# Antibody recognition of a PucR family transcriptional regulator

The target, a PucR family transcriptional regulator from an Acidimicrobiia bacterium (possibly a single domain): MLGGIIEYDERKDGRLLETLRVYFEANCSQQDAADQLFVHHKTVRYRLTRIEELSGLDLSKHEDRINLDLALKVQSVMDVLAAGV

The starting Fv, its heavy (HC) and light (LC) chains each numbered sequentially: VH: EVQLVESGGGLVQPGGSLRLSCAASGYTFSTYYMNWVRQAPGKGLEWVGRIEIDVGFAQYSGKFKGRFTISADTSKNTAYLQMNSLRAEDTAVYYCARGRGEFSMSLAVWGQGTLVTVSS VL: DIQMTQSPSSLSASVGDRVTITCRSSQSLLSRVGINYLEWYQQKPGKAPKLLIYKASRLESGVPSRFSGSGSGTDFTLTISSLQPEDFATYYCFQSLQLPQTFGQGTKVEIK

Predicted complex (target, then binder):
């Protein structure tokens, strides 16, 4: 689910995963996410569109937002385990 | 091949104004961020600011806010740095630089620079 | 603003030497997603800078494998495993985590 986003960010020095995390932390407000990311809100919208393309999910759908947010939380647990165990 | 070419540098008196150009080729100009970076003679590199060209949104180091303006003309594939109220400390080589990808903040492609000299 | 401090400011070395340059940031460069937004640039006299390393440890395309980056958080290292004649230059670290983006003061590597 996140694999395409992670590969894009690694290959292109991108910021998609960070943008998605900040977007969910900002209660799905593109403007509030843009403020925290130091970009225009349209840039957040473009990044979210790219996230949809790479994940195959639709952020306008509640179920897909839940699935992506859960995937981010799982990824965070996996990153902690890789660093500490 | 991706190229950036700066122009418009020269000698200017303190208090004067100058507009630098950064002509871009070899890629889709509007989909990348453009940065300006300067280097005073014998000194290190200093980030000036960035424009998100597609939306026309520029941000600056606070040191330059109010005196420098970054803009772009997508019909000419050219970014600009407008410098006003110039001071001797603004004497530097000015570079434009583009990121690795559409959303990258790294400085992967650079022009050769243009010299601005502010002297009375 | 995030201050970036390099050490040493200059060094002299011979061809074949292992060279290590450090960069310390005044704040952590580790993002919300576990990525260090720290880059290394090389600049030769009269030339534009060249990107060597991004995300602290990723080698830019076309950069020789003798260059490597390491570190996390506030402490980062650029290593040249076997110095070549073309590597005599000034090296800069750079943070791209937050605005304003900032460079270190540079490290000049000279031939002994």
């Amino acid at each position: 689910m996140l694999g395409g986003i992670i590969e894009y960010d690694e290959r292109k020095d991108g910021r998609l995963l960070e943008t998605l995390r900040v977007y969910f932390e900002a209660n799905c407000s593109q403007q509030d996410a843009a403020d925290q990311l130091f970009v225009h809100h349209k840039t957040v919208r473009y990044r979210l569109t790219r996230i949809e393309e790479l994940s195959g999910l639709d952020l306008s759908k509640h179920e897909d937002r839940i699935n992506l947010d859960l995937a981010l939380k799982v990824q965070s647990v996996m990153d902690v385990l890789a660093a500490g165990v | 091949e991706v190229q950036l070419v700066e122009s418009g540098g020269g000698l200017v008196q303190p208090g004067g104004s100058l507009r630098l150009s950064c002509a871009a080729s070899g890629y889709t100009f509007s989909t990348y961020y453009m940065n300006w970076v300067r280097q005073a003679p014998g000194k290190g590199l200093e980030w000036v600011g960035r424009i998100e060209i597609d939306v026309g949104f520029a941000q600056y180091s606070g040191k330059f806010k109010g005196r420098f303006t970054i803009s772009a003309d997508t019909s000419k594939n050219t970014a600009y740095l407008q410098m006003n109220s110039l001071r001797a400390e603004d004497t530097a080589v000015y570079y434009c630089a583009r990121g690795r990808g559409e959303f990258s903040m790294s400085l992967a492609v650079w022009g050769q620079g243009t010299l601005v000299t502010v002297s009375s | 603003d995030i201050q970036m401090t390099q050490s040493p400011s200059s060094l002299s070395a011979s061809v074949g030497d292992r060279v290590t340059i450090t960069c310390r940031s005044s704040q952590s460069l580790l993002s919300r997603v576990g990525i260090n937004y720290l880059e290394w640039y090389q600049q030769k006299p009269g030339k534009a800078p060249k990107l060597l390393i991004y995300k602290a440890s990723r080698l830019e395309s076309g950069v020789p494998s003798r260059f490597s980056g390491s570190g996390s958080g506030t402490d980062f290292t650029l290593t040249i495993s076997s110095l070549q004649p073309e590597d005599f230059a000034t090296y800069y670290c750079f943070q791209s985590l937050q605005l304003p983006q900032t460079f270190g003061q540079g490290t000049k590597v000279e031939i002994k």

All structures and outcomes here were computed rather than measured, and real binding may differ.

## Variant 1

HC Val55Ile + HC Ser104Ile + LC Ser31Tyr + LC Tyr37Phe was expected to weaken the complex greatly, so the starting Fv remained the working design. HC Ser104 had hydrogen-bonded to target Asp13, which isoleucine's side chain cannot do. HC Val55 had rested on target His40 and Lys42, LC Tyr37 on Arg15, and LC Ser31 had grazed Glu18. No reliable binding mode emerged to separate the four effects.

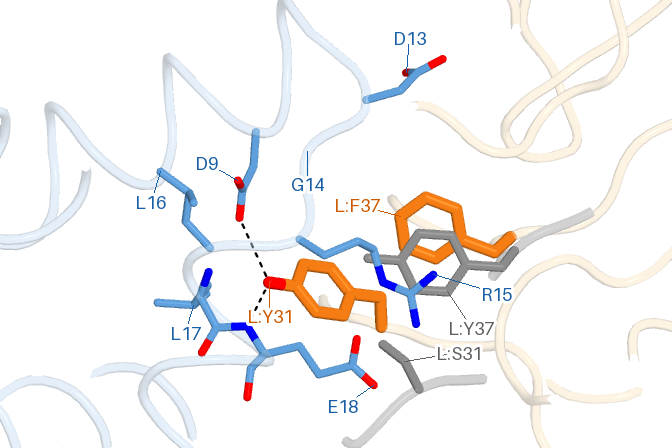
LC Ser31Tyr + LC Tyr37Phe near target Arg15 and Glu18, with old side chains gray, new ones orange and target residues blue. Dashes in these pictures mark polar contacts in a single prediction; a bond that most other predictions lack is treated as absent in the text.

## Variant 2

HC Arg50Pro + HC Glu52Asp + HC Met105Val + LC Leu99Tyr was predicted to bind more weakly than the working design and was dropped. HC Arg50 had hydrogen-bonded to the target's Phe38 backbone, and HC Glu52 to its His40 backbone and Thr43. Proline lacks a donor, and aspartate may fall short. HC Met105 and LC Leu99 had contacted target Arg15 and Phe38, respectively; the new arrangement was uncertain.

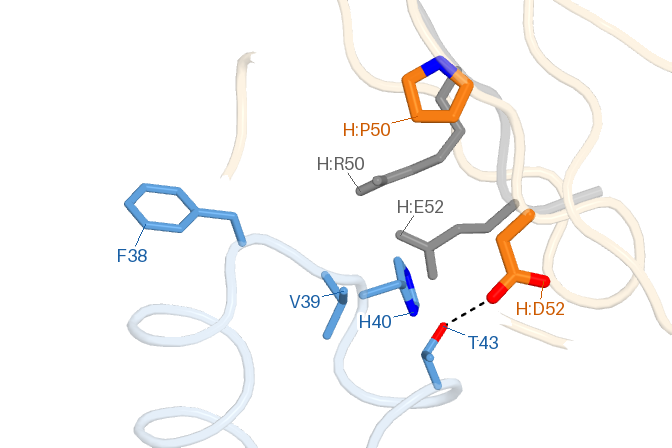
HC Arg50Pro + HC Glu52Asp beside target Phe38, His40 and Thr43.

## Variant 3

Carrying HC Ser104Tyr + LC Tyr37Asn + LC Arg58Ser + LC Leu97Met, the binder was severely impaired in modelled binding and was discarded. It could not be placed dependably. LC Arg58 had formed a salt bridge with target Glu10, impossible for serine, and tyrosine may have been too bulky beside target Asp13. Both remaining mutations altered residues bordering target Arg15.

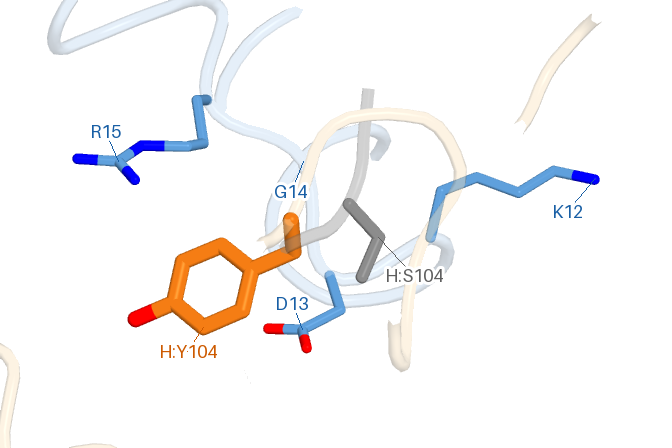
HC Ser104Tyr near target Asp13 and Arg15.

## Variant 4

With HC Glu52Phe + HC Ser104Lys + LC Leu99Tyr, the Fv was predicted to be a far weaker binder, and the working design stood. Phenylalanine could not supply HC Glu52's hydrogen bonds. Lysine might have complemented target Asp13, yet no convincing complex formed. Every larger residue at HC 104 had now accompanied a steep decline, suggesting limited room, though other mutations were always present.

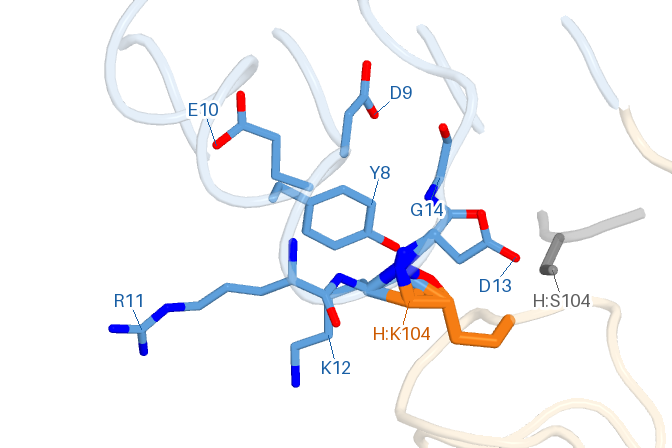
HC Ser104Lys near target Lys12 and Asp13.

## Variant 5

HC Arg100Ser + LC Val33Leu was expected to weaken the complex and was set aside. HC Arg100 had lain against target Asp13 and hydrogen-bonded to the Arg11 backbone; serine offers neither its reach nor its charge. LC Val33 had packed against target Leu17 and Glu18, where leucine might fit less well. The variant's own contacts were unresolved.

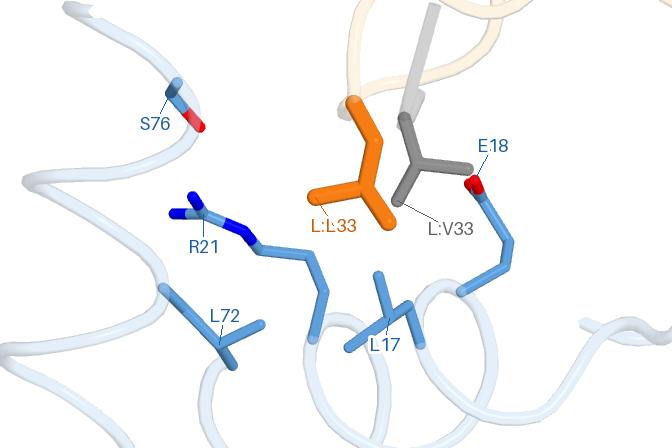
LC Val33Leu beside target Leu17, Glu18 and Arg21.

## Variant 6

HC Tyr33Leu + LC Gln98Tyr and the working design were predicted to bind about equally, and neither mutation was adopted. Leucine gave up HC Tyr33's hydrogen bond to target Arg47, while LC Tyr98 lay against target Phe38 as glutamine had. LC Val33 gained contact with target Arg21, and LC Lys55 a salt bridge with Asp13, perhaps offsetting the loss.

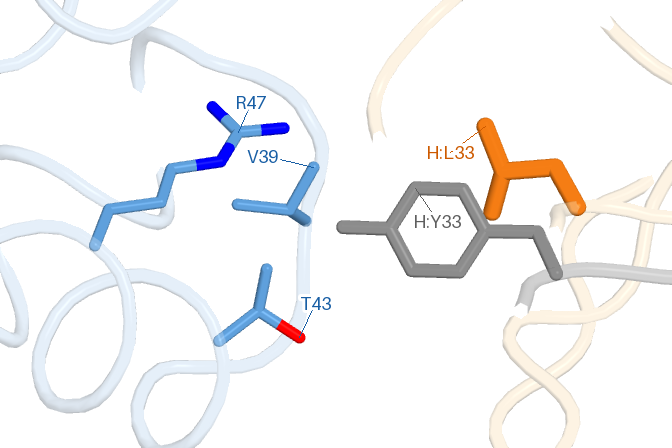
HC Tyr33Leu near target Thr43 and Arg47.

## Variant 7

Carrying HC Arg50Lys + HC Arg100Lys, the binder was essentially unchanged in computed binding, so the working design stayed. Both lysines preserved the charge but lost the hydrogen bonds to the target backbone. HC Lys100 still met target Asp13, and HC Gln59 took over the bond to target Phe38, possibly compensating. HC Met105 and LC Gln98 lost their packing on target Arg15 and Phe38.

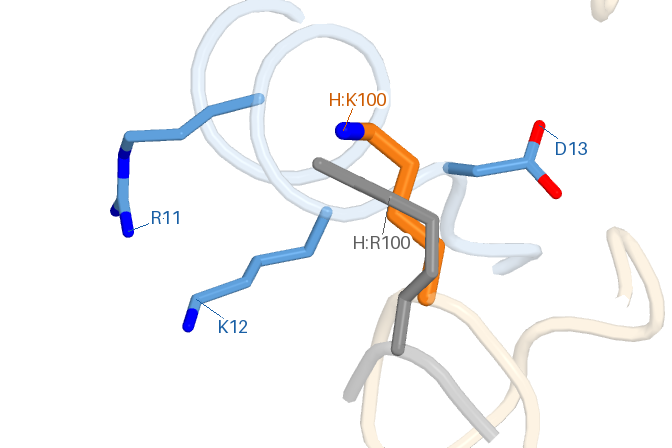
HC Arg100Lys beside target Arg11, Lys12 and Asp13.

## Variant 8

With HC Phe57Leu + HC Gly101Ala, the Fv was a much weaker binder in the prediction and was not kept. The ring of HC Phe57 had covered target Val39 and His40, and leucine offers less flat surface. HC Gly101 had only brushed target Lys12, but a methyl group could restrict the CDR-H3 backbone. Without a trustworthy structure, either explanation remained possible.

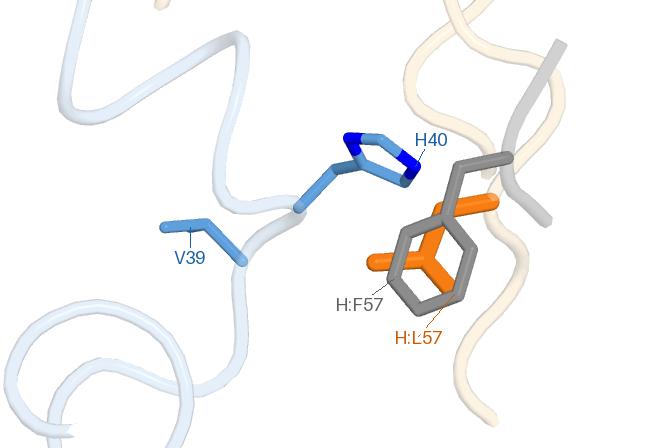
HC Phe57Leu against target Val39 and His40.

## Variant 9

LC Val33Ser + LC Glu39Tyr was expected to weaken the complex and went no further. Serine removed the branched side chain that had met target Leu17 and Glu18. Tyrosine eliminated a negative charge close to target Asp13, attractive in principle, but added considerable bulk. The model settled on no clear orientation.

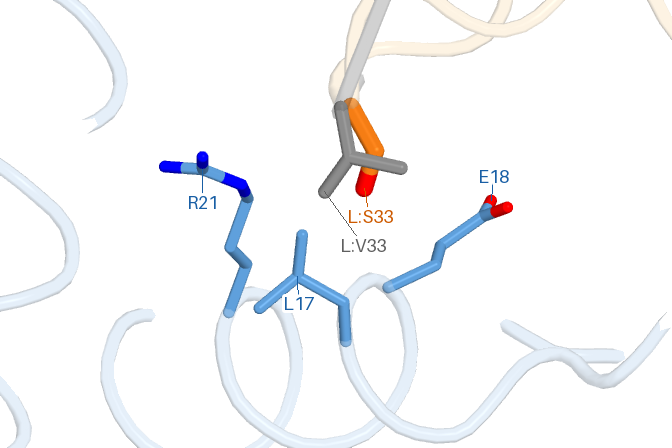
LC Val33Ser near target Leu17 and Glu18.

## Variant 10

HC Val55Met + LC Tyr37Phe + LC Ser96Ala was predicted to bind far more weakly and was abandoned. LC Ser96 had hydrogen-bonded to target Arg15 through both backbone and side chain, and LC Tyr37 had packed against it. Removing both hydroxyls may have disturbed that site, or methionine may have crowded target His40 and Lys42. The docking was too uncertain to tell.

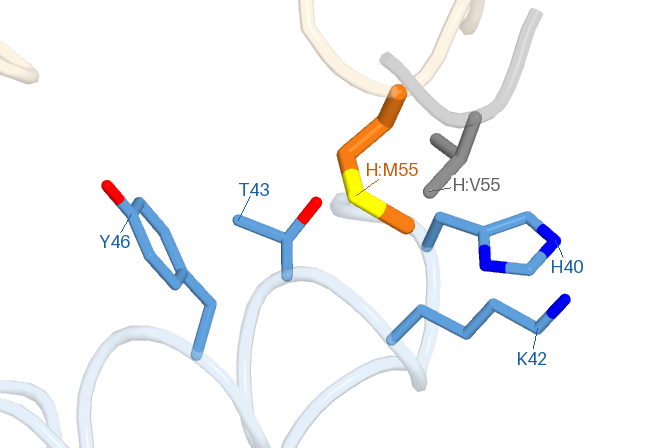
HC Val55Met near target His40, Lys42 and Tyr46.

## Variant 11

Carrying HC Glu52Asp + LC Arg32Glu, the binder was greatly impaired in predicted binding, and the working design was retained. LC Arg32 had packed on target Arg21 and Val22, formed a salt bridge with Glu25 and hydrogen-bonded to Gln36. Reversing its charge plausibly introduced repulsion, while HC 52 was again shortened. No credible complex was obtained.

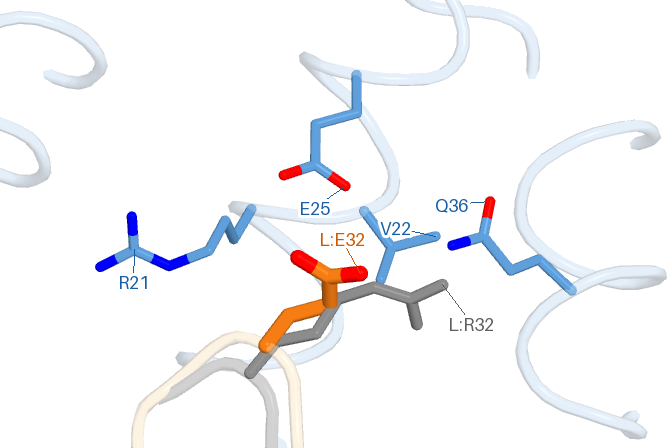
LC Arg32Glu near target Arg21, Glu25 and Gln36.

## Variant 12

With HC Glu52Arg + HC Val55Thr + HC Phe57Ile, the Fv was predicted to be a weaker binder and was passed over. All three CDR-H2 residues had engaged the target stretch from Val39 to Thr43. The mutations replaced a hydrogen-bond acceptor with a donor, made a hydrophobic contact more polar and removed a ring. Any could have contributed, and the new contacts were undefined.

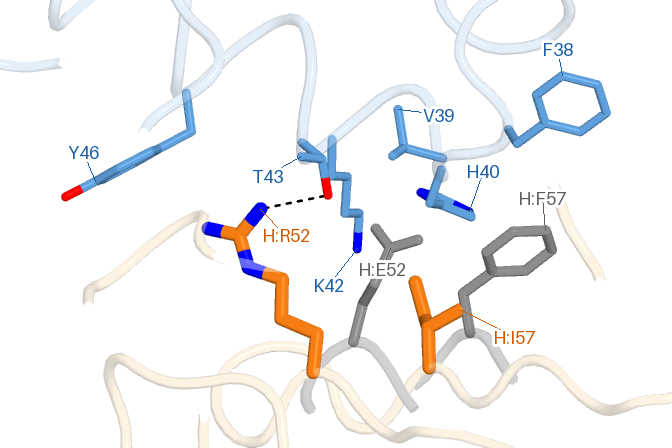
HC Glu52Arg + HC Phe57Ile near target Val39, His40 and Thr43.

## Variant 13

HC Glu102Phe + LC Tyr54Met was expected to weaken the complex sharply and was not pursued. Framework residue LC Tyr54 had packed on target Asp13 and hydrogen-bonded to the Glu10 backbone; methionine has neither ring nor hydroxyl. HC Glu102 had made only slight contact with target Tyr8. Whether phenylalanine fitted there was unclear, since the Fv found no firm placement.

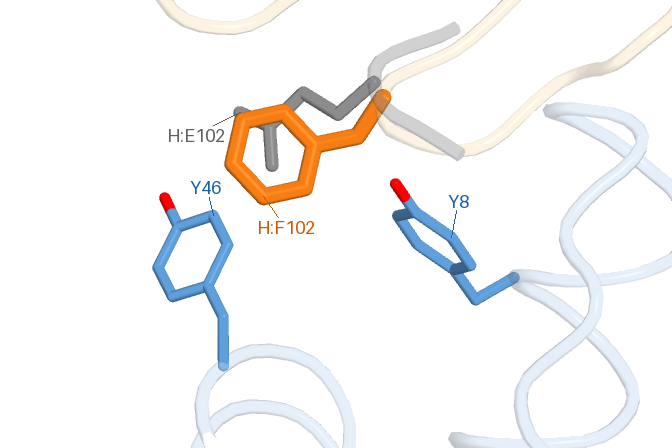
HC Glu102Phe near target Tyr8 and Tyr46.

## Variant 14

HC Arg100Lys + LC Leu30Ile was predicted to bind more tightly and became the working design. Lysine lost the bond to the target's Arg11 backbone but packed on Lys12 as well as Asp13, and HC Gly101 gained a backbone hydrogen bond with Lys12. LC Val33 and LC Arg58 added packing on target Arg21 and Glu10. Neither residue at LC 30 contacted the target steadily. Because HC Lys100 had also appeared in the neutral variant 7, it could not be credited alone.

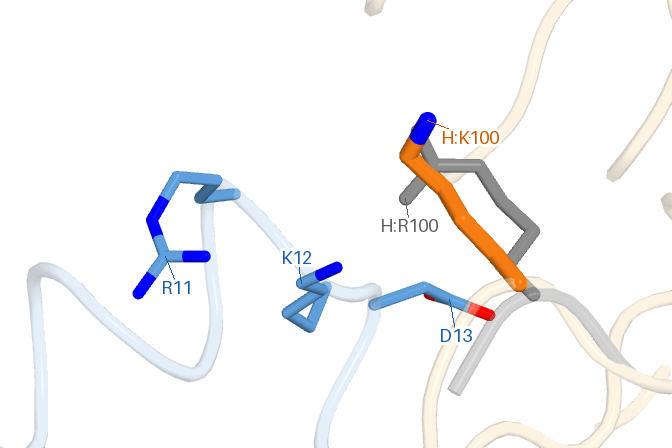
HC Arg100Lys alongside target Arg11, Lys12 and Asp13.

## Variant 15

Carrying HC Glu102Val + LC Ser31His, the binder was heavily impaired in modelled binding, and variant 14 remained the working design. There, HC Glu102 had hydrogen-bonded to target Tyr8, a bond valine cannot make. LC Ser31 had only skimmed target Glu18, so histidine, like tyrosine earlier, may have been too large. No well-defined complex distinguished these possibilities.

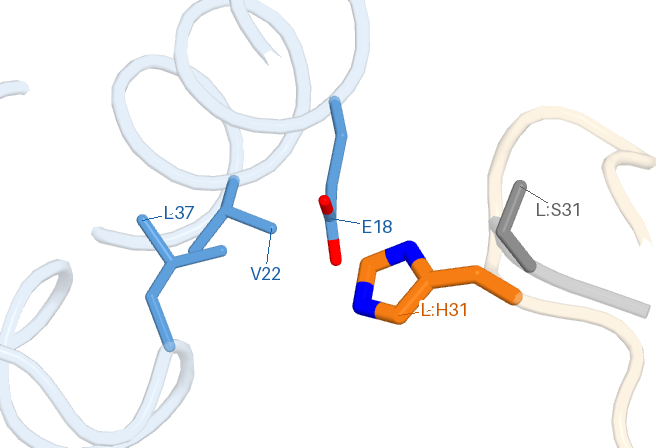
LC Ser31His near target Glu18 and Val22.

## Variant 16

With HC Phe103Gln + LC Leu99Pro, the Fv was predicted to be a stronger binder, and both mutations were carried forward. Phenylalanine had packed on target Tyr8, Leu16, Arg47 and Arg50; glutamine kept the Arg47 contact. Proline maintained packing on target Phe38 and may have stiffened CDR-L3. LC Lys55 gained a salt bridge with target Asp13, but HC Lys100 left target Lys12, and HC Glu102 and LC Tyr54 lost their hydrogen bonds. The contacts did not readily explain the improvement.

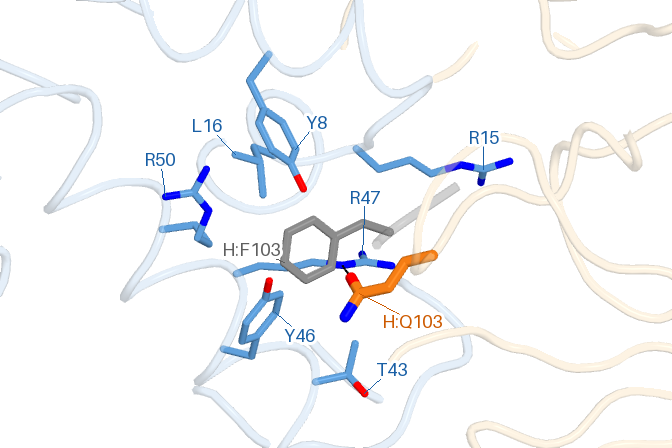
HC Phe103Gln among target Tyr8, Leu16, Arg47 and Arg50.

## Variant 17

HC Gly99Pro + HC Lys100Arg + HC Met105Asn was expected to strengthen the complex and became the working design. The restored arginine added a salt bridge with target Asp13, which lysine had simply packed against, and HC Gln103 gained contact with target Leu16. HC 105 shifted from brushing target Asp13 to brushing Arg15. Proline, like glycine, made no lasting contact, but may have helped shape CDR-H3.

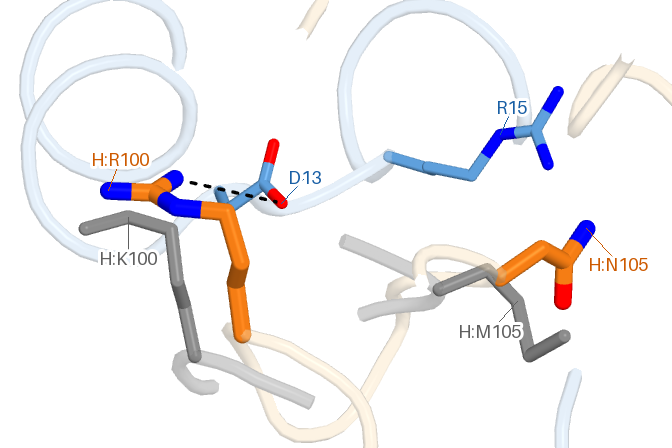
HC Lys100Arg + HC Met105Asn near target Asp13 and Arg15.

## Variant 18

HC Glu102Leu + HC Ser106Thr + LC Val33Thr + LC Gln101Leu was predicted to bind more tightly than the working design and replaced it. LC Thr33, shaped like valine, preserved packing on target Leu17 and Glu18. HC Leu102 and HC Thr106 only grazed target Tyr8 and Asp13, and LC 101 still had no steady contact. The gain may have been indirect: HC Asp54 and HC Val55 reached target Tyr46, and HC Gln59 hydrogen-bonded to the Phe38 backbone, although HC Gln103 left target Gly14.

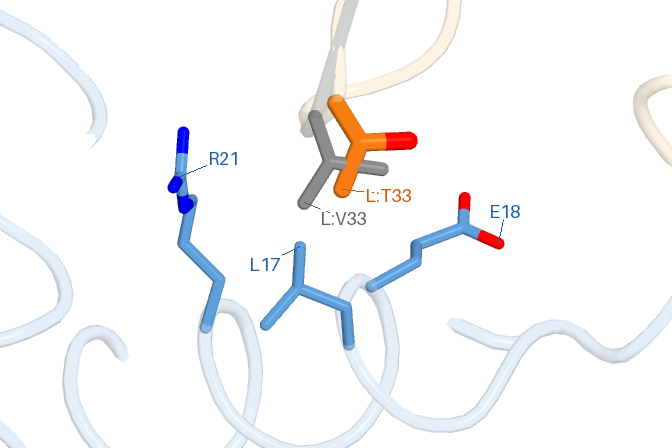
LC Val33Thr beside target Leu17, Glu18 and Arg21.

## What the predictions favored

Variant 18 was the best design, with a confidently modelled interface and predicted binding far stronger than at the start.

Its sequence: VH: EVQLVESGGGLVQPGGSLRLSCAASGYTFSTYYMNWVRQAPGKGLEWVGRIEIDVGFAQYSGKFKGRFTISADTSKNTAYLQMNSLRAEDTAVYYCARPRGLQSNTLAVWGQGTLVTVSS VL: DIQMTQSPSSLSASVGDRVTITCRSSQSLISRTGINYLEWYQQKPGKAPKLLIYKASRLESGVPSRFSGSGSGTDFTLTISSLQPEDFATYYCFQSLQPPLTFGQGTKVEIK

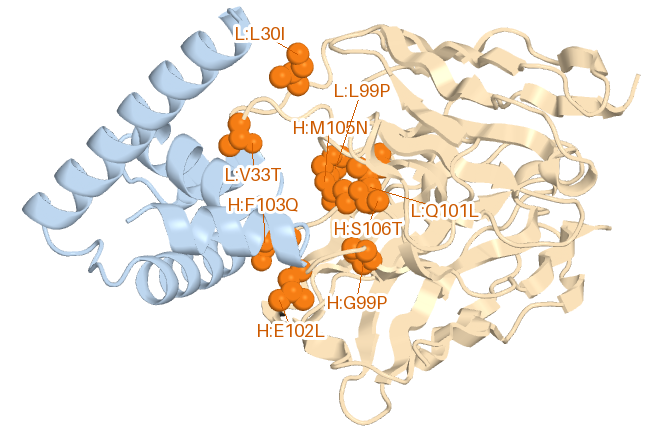
The final complex, with the target pale blue, the binder pale orange and side chains differing from the start as orange spheres.

The predictions favored positive side chains opposite the target's acids: HC Arg100 and LC Lys55 at Asp13, LC Arg58 at Glu10, and LC Arg32 at Glu25. Target Arg15 was held by LC Tyr37 and the backbones of LC Ser96 and LC Leu97. Nearby, HC Gln103 combined packing with hydrogen bonds to target Tyr8 and the Arg15 backbone, while a small, branched valine or threonine at LC 33 suited target Leu17 and Glu18.

The target surface from Phe38 to Tyr46 favored glutamate at HC 52 for hydrogen bonding, with compact HC Val55 and aromatic HC Phe57 for packing. HC Arg50 and HC Gln59 bonded to the target's Phe38 backbone, and LC Gln98 and LC Pro99 packed against that residue.

Mutations were always combined, so individual preferences remained inferences. With that caveat, the predictions argued against enlarging HC Ser104 or LC Ser31, replacing HC Glu52, HC Val55, HC Phe57 or LC Tyr37, and removing the positive charges that faced the target's acidic residues.